# Substitutions in a minibinder against a phage family protein

The target is a phage family protein, or possibly one domain of it.

Target sequence: MSNTEQQIEKEIQDKGLNAPRLTPDYIDSKIHAIRYLTGDVSPAFANEDYFSTADKSTPCLTICILTLENGFTVTGESACASPENFDKIIGQKIAYENARNKIWQLEGYLLKEKLYNA

Starting binder: GDDDDDDASSVTADSVQEKYLAKVLKTKDLDEMANLIFVLLQHVDKAAEMGEDLEHAKKVLKELKAHLEKKIAENDDEDLKTNLEEANELLAQ

Computed backbone of the complex, before any changes:
Amino acid sequence: MSNTEQQIEKEIQDKGLNAPRLTPDYIDSKIHAIRYLTGDVSPAFANEDYFSTADKSTPCLTICILTLENGFTVTGESACASPENFDKIIGQKIAYENARNKIWQLEGYLLKEKLYNA
Amino acid sequence: GDDDDDDASSVTADSVQEKYLAKVLKTKDLDEMANLIFVLLQHVDKAAEMGEDLEHAKKVLKELKAHLEKKIAENDDEDLKTNLEEANELLAQ
């Protein structure tokens, strides 16, 4: 959930703070492309002898790969504990948010460096 | 290099929505299209959660809906159908 982003953004708007800062819109503007590797566990366990007795796979994995406008990539992941609880869309949303959070860290560092070198 | 190092203060919700809509309209690969639509829909959903004015977002969603309906009629794609359901939910807000 992005409730913390919502709270912080609302306080900034309420206080009229105008110093250079990152916004959720700016972060989203940096995403050029998205790709998912989604929770089909069958290819990960194609070796039948390995799982002959415990054929229910453990975690169902979704990986989100974001390519940024400058060509850099970030990933985010989600997993469910049981395959029967796997939901493709929920997994994609979680993995997306986890990848998107990394953009905040990267852009924060870049902004700090830009201001330091100004 | 790429000279679109925009100042953070100049990027708006409207500009992000228009950027992703433009990418969706240019994309021919259905898997890539569905993924770009997902990003656009998540951005609109967050704007709604923040209590932003959604007038522009709904205009974008109506264009997106028309595009989705055309593409689904051409190819019965399940990911695009999921995108359409989410777009309709956001339009109803």

All structures here are computed, and every binding outcome is a prediction drawn from them rather than a measurement.

## Phe38Met + Lys46Met + Glu49Asp

Suppose Phe38Met + Lys46Met + Glu49Asp is introduced. Is binding predicted to drop?

Yes, it is, and the starting design remains the incumbent. All three positions lie in the binder's second helix. Phe38 packs against target Tyr36, Gln92, Lys93 and Tyr96, Lys46 forms a salt bridge with target Glu97, and Glu49 has no steady contact. The mutant cannot be placed reliably on the target. Losing the aromatic ring is a plausible cause, but the substitutions cannot be judged separately.

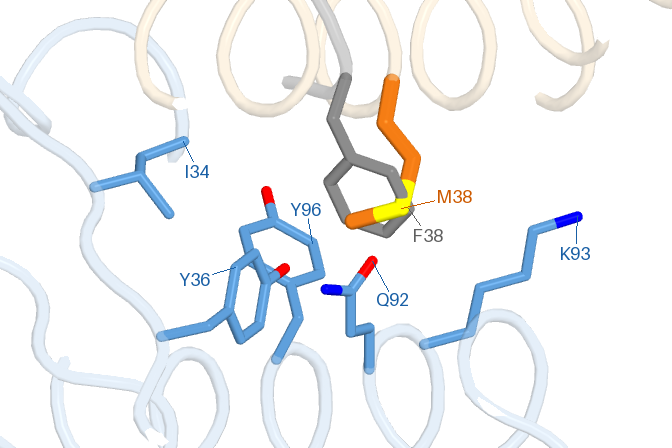
Phe38Met beside target Ile34, Tyr36, Gln92, Lys93 and Tyr96, with the old side chain gray, the new one orange and target residues blue. Throughout, dashed lines are the polar contacts of just the one model drawn; the discussion ignores those that don't recur across predictions.

## Thr12Ile

Plainly put, is Thr12Ile predicted to help or harm binding?

It harms predicted binding greatly and is dropped. Thr12, in the loop before the binder's first helix, only grazes target Asp25, yet isoleucine here leaves no trustworthy model of the complex. So faint a contact does not explain the loss.

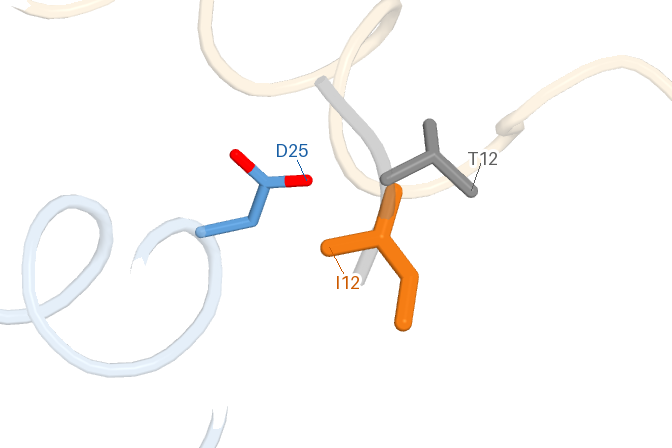
Thr12Ile with target Asp25.

## Gln42Arg

Could Gln42Arg boost binding to the target?

No, predicted binding stays level, and the incumbent stands. In the binder's second helix, arginine lies against target Lys93 and Tyr96 just as glutamine does. It also brings a positive charge near that lysine, apparently at no net cost.

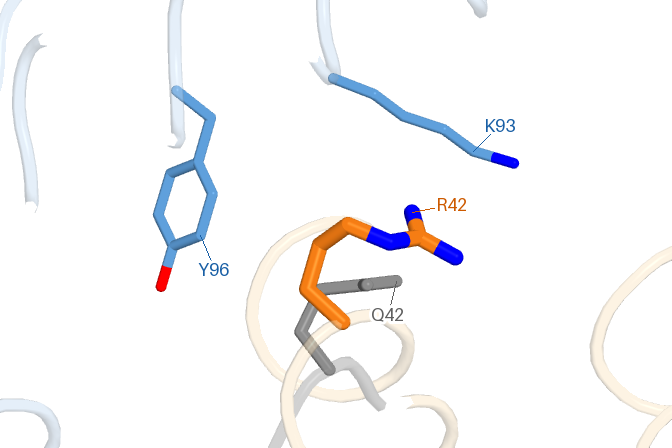
Gln42Arg with target Lys93 and Tyr96.

## Asp5Glu

Would you call Asp5Glu a gain or a loss for binding?

Neither, by prediction, so it is not kept. The position is in the binder's acidic N-terminal loop, and neither side chain makes lasting contact with the target. Lengthening it while keeping its charge seems to matter little.

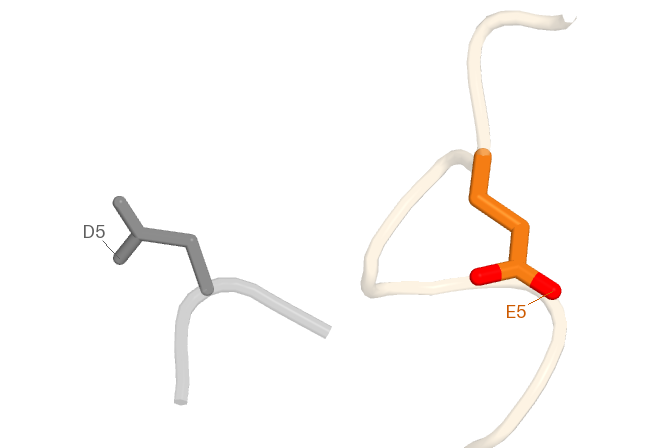
Asp5Glu, with the old binder laid onto the new pose and no target residue near enough to draw.

## Tyr20Phe + Glu52Arg

Is the binder expected to bind better with Tyr20Phe + Glu52Arg?

Yes, better, and this mutant becomes the incumbent. In the binder's first helix, Phe20 still packs on target Ile31 but lacks the hydroxyl for tyrosine's hydrogen bonds to the backbone of target Asp28 and Ile31. Binder Lys19 takes over from Lys23 in bonding to that Ile31 backbone. Loop residue Glu52 has no steady partner, whereas Arg52 forms a salt bridge with target Asp25. The new charge pair may drive the gain, though neither substitution is tested alone.

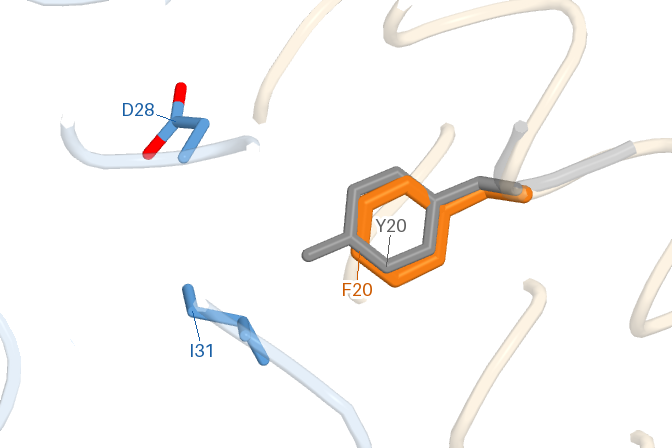
Tyr20Phe with target Asp28 and Ile31.

## Thr12His

Assume Thr12His is made. Is binding predicted to fall?

Yes, steeply, and the incumbent keeps its threonine. The light touch of this loop residue on target Asp25 gives way to a complex with no dependable pose. Histidine and isoleucine differ chemically but are both larger than threonine, so the loop may need a small side chain, or this particular hydroxyl, to hold its shape.

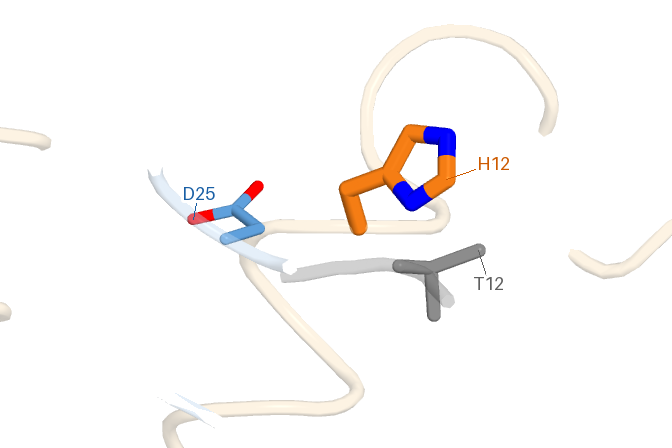
Thr12His with target Asp25.

## Lys46Gln + Glu49Lys + Glu86Gln

Does Lys46Gln + Glu49Lys + Glu86Gln help or harm predicted binding?

Neither, really, and the incumbent is unchanged. In the binder's second helix, Gln46 gives up the salt bridge to target Glu97, but it packs on target Met1 and turns a like-charge approach to target Arg100 into a hydrogen bond. Position 49 merely brushes target Gln6 either way. In the fourth helix, Gln86 loses the salt bridge to target Lys93. Gains and losses may cancel, and neither bridge appears indispensable.

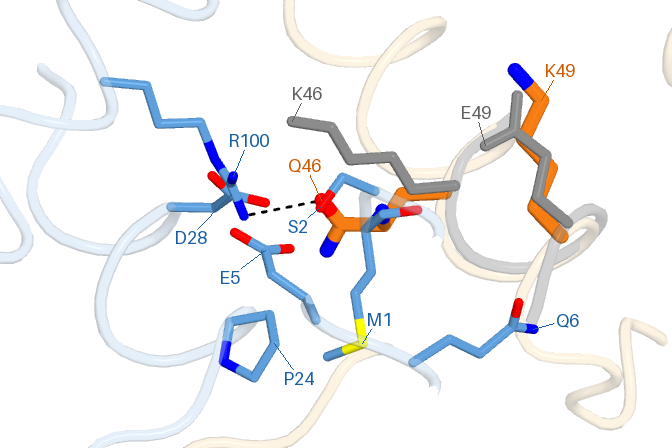
Lys46Gln and Glu49Lys with target Met1, Ser2, Glu5, Gln6, Pro24, Asp28 and Arg100.

## Asn35Arg + Asp79Glu

Might Asn35Arg + Asp79Glu strengthen binding?

No, predicted binding is far weaker, and the pair is discarded. Asn35, in the binder's second helix, packs on target Ile34 and hydrogen bonds to its backbone. Asp79, in the fourth, pairs with target Lys88. The mutant has no reliable pose. Glutamate preserves the charge, so the likelier culprit is a long arginine replacing a short amide against the target's strand, although neither change is isolated.

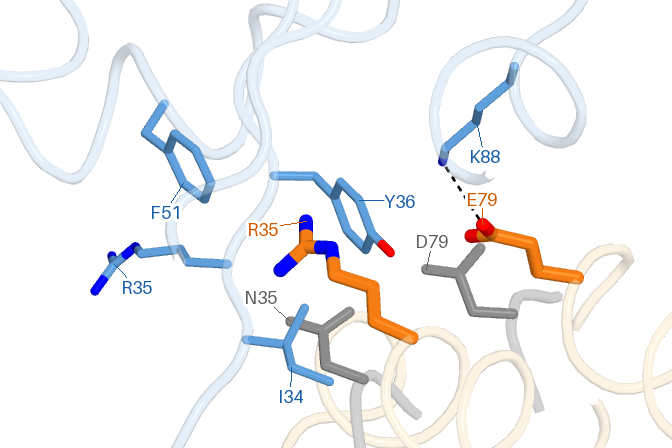
Asn35Arg and Asp79Glu with target Ile34, Arg35, Tyr36, Phe51 and Lys88.

## Lys23Leu + Glu86Trp

In your view, is Lys23Leu + Glu86Trp a gain or a loss?

A predicted loss, so it goes no further. Lys23, in the binder's first helix, hydrogen bonds to the side chain and backbone of target His32 and forms a salt bridge with target Glu69. Leucine can do none of this and only skims His32. Trp86, in the fourth helix, loses the bridge to target Lys93. Binder Glu32 gains a bridge to target Arg35, and binder Asn35 packs on target Tyr36, but these evidently do not compensate. Since an earlier mutant tolerates losing the Glu86 bridge, suspicion leans toward Lys23Leu, though tryptophan's bulk could contribute.

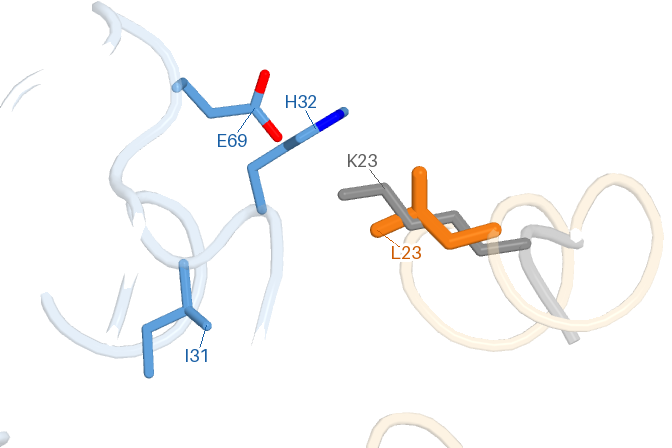
Lys23Leu with target Ile31, His32 and Glu69.

## Ala8Pro

Does the modelled binder hold the target better with Ala8Pro?

Yes, predicted binding improves, making this the new incumbent. In the binder's N-terminal loop, alanine rests on target Leu22 and Tyr26. Proline keeps both and also reaches target Arg21, while binder Val39 loses its contact with target Tyr96. The ring probably offers more nonpolar surface and may stiffen the loop in a useful shape.

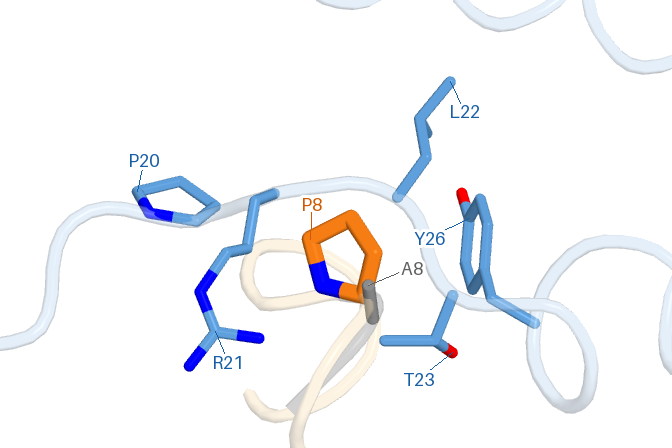
Ala8Pro with target Pro20, Arg21, Leu22, Thr23 and Tyr26.

## Ala47Val

If Ala47Val is introduced, is binding predicted to drop?

Yes, sharply, so alanine stays. Ala47, in the binder's second helix, makes no consistent contact with the target, yet the valine mutant cannot be positioned with confidence. The contacts offer no explanation. Branched valine suits helices less well and might disturb the binder's own packing.

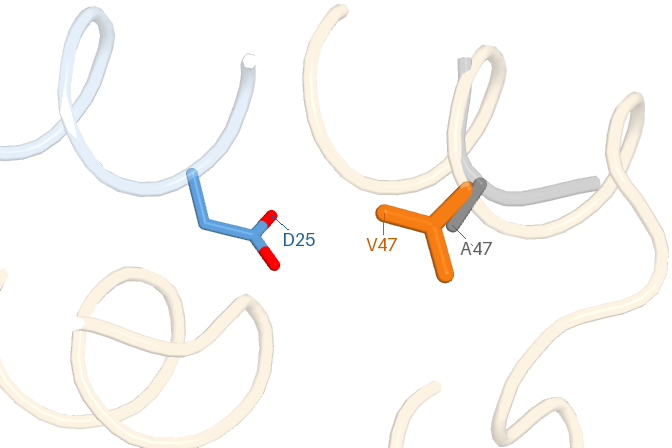
Ala47Val, with the mutant laid onto the earlier design's pose, near target Asp25.

## Val39Ile

Tell me plainly, is Val39Ile expected to help or harm binding?

It is expected to harm it, and is set aside. Both side chains pack on target Ile34 from the binder's second helix, so the contacts do not reveal why. Perhaps this hydrophobic spot is already filled and the extra carbon crowds it.

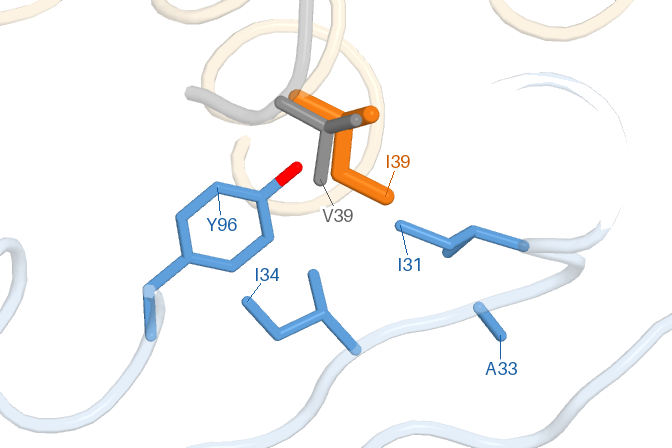
Val39Ile with target Ile31, Ala33, Ile34 and Tyr96.

## Lys19Leu

Could Lys19Leu improve the binder's grip?

No, it greatly weakens predicted binding and is rejected. From the binder's first helix, Lys19 hydrogen bonds to the backbone of target Ser29 and Ile31 and forms a salt bridge with target Glu69. Leucine merely rests on Ser29. Binder Val16 also loses its packing on target Asp28, while binder Met50 picks up target Gln6. This cluster of backbone and acidic oxygens seems to need a positively charged hydrogen bond donor.

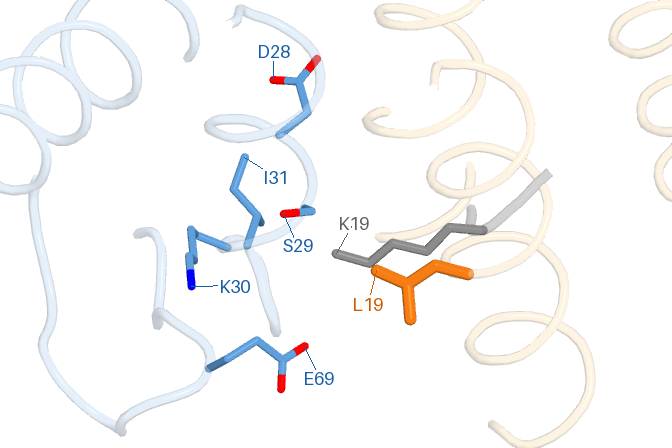
Lys19Leu with target Asp28, Ser29, Lys30, Ile31 and Glu69.

## Asp7Met + Leu36Tyr + Asp79Trp

Would you judge Asp7Met + Leu36Tyr + Asp79Trp a gain or a loss for binding?

The prediction is a loss, and the incumbent holds. Binder Met7, in the N-terminal loop, packs on target Pro20 and Lys114, where aspartate only grazes Pro20. Tyr36, in the second helix, packs on target Ala33, replacing leucine's faint contacts with target His32 and Ile34. Trp79, in the fourth, lies against target Lys88 without aspartate's salt bridge. Binder Val11 gains target Ser29, but the bridges from binder Lys23 to target Glu69 and from binder Glu86 to target Lys93 disappear. The added packing apparently cannot replace the charge pairs, though no single substitution can be blamed.

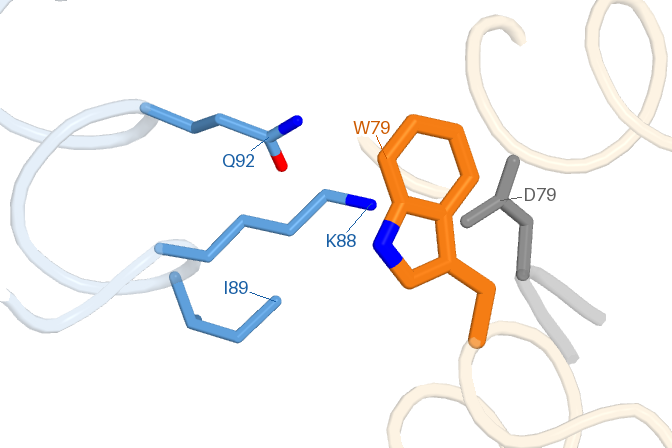
Asp79Trp with target Lys88, Ile89 and Gln92.

## His43Val

Is binding predicted to be better with His43Val?

No, worse, so histidine is retained. In the binder's second helix, His43 hydrogen bonds to target Asp25 and packs on target Asp28. Valine keeps only the packing. Nearby, binder Gln42 loses contact with target Lys93, and binder Lys46 loses its bridge to target Glu97. A polar side chain probably suits this acidic patch and helps seat the helix.

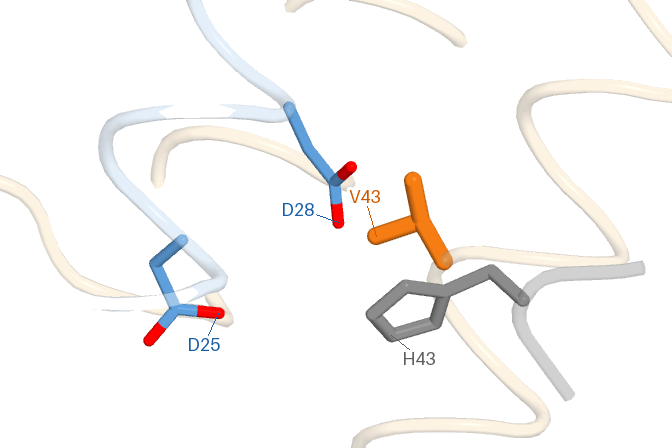
His43Val with target Asp25 and Asp28.

## Gln42Arg + Lys46Arg + Met50Ala

Suppose the binder carries Gln42Arg + Lys46Arg + Met50Ala. Is binding predicted to drop?

No, it is predicted to rise, and this mutant becomes the incumbent. All three sit in the binder's second helix. Arg42 keeps the packing on target Lys93 and Tyr96, despite sharing the lysine's charge. Arg46, like lysine, bridges to target Glu97 and lies against the positive target Arg100. Ala50 gives up methionine's marginal touch on target Pro24. These similar contacts do not account for the gain. Gln42Arg alone is neutral in the starting design, so the benefit may come from the other substitutions or from the combination.

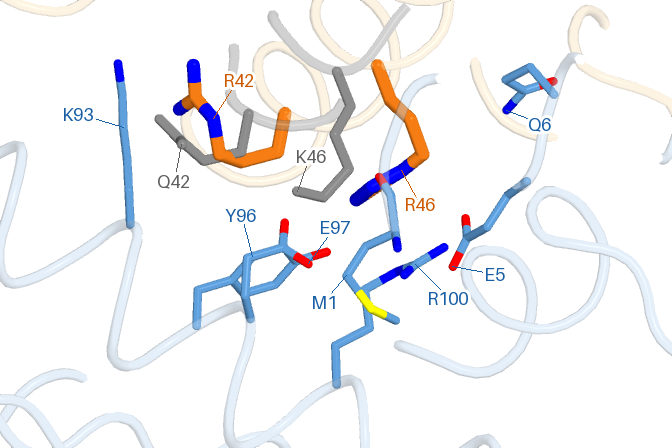
Lys46Arg and Gln42Arg with target Met1, Glu5, Gln6, Lys93, Tyr96, Glu97 and Arg100.

## What the target wants from a binder

The best design overall carries Ala8Pro + Tyr20Phe + Gln42Arg + Lys46Arg + Met50Ala + Glu52Arg. It is predicted to bind far better than the starting design, with a confidently modelled interface.

Final binder: GDDDDDDPSSVTADSVQEKFLAKVLKTKDLDEMANLIFVLLRHVDRAAEAGRDLEHAKKVLKELKAHLEKKIAENDDEDLKTNLEEANELLAQ

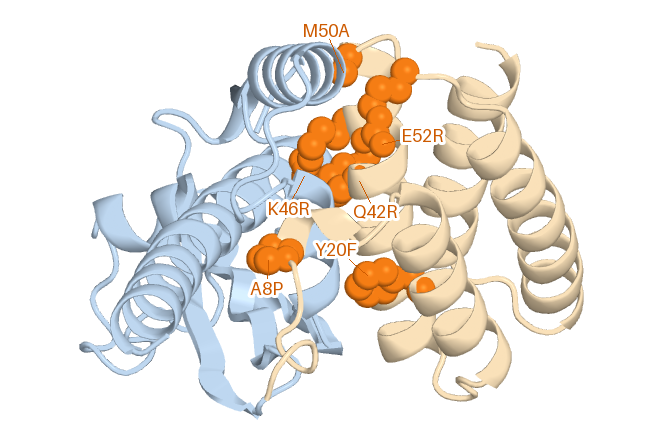
The whole final complex, with the target pale blue, the binder pale orange and side chains that differ from the start as orange spheres.

The predictions favor positive hydrogen bond donors facing target Glu69 and the backbone from Ser29 to His32. Binder Lys19 is the clearest case, with Lys23 supported less directly. Target Asp25 suits polar or positive partners, here binder His43 and Arg52.

The favored packing places binder Pro8 on target Leu22 and Tyr26, Phe20 on Ile31, and Val39 on Ile34. Binder Phe38 covers target Tyr36 and Tyr96, and binder Asn35 bonds to the target's strand, though each is changed only alongside other positions. Along the target's helix, the best design pairs binder Asp79 with Lys88, Glu86 with Lys93 and Arg46 with Glu97, the last two apparently negotiable.

The predictions argue against trading hydrogen bonds and salt bridges for hydrophobic side chains, and against the larger replacements tried at binder Thr12, Val39 and Ala47. A position that hardly contacts the target is not necessarily free to change.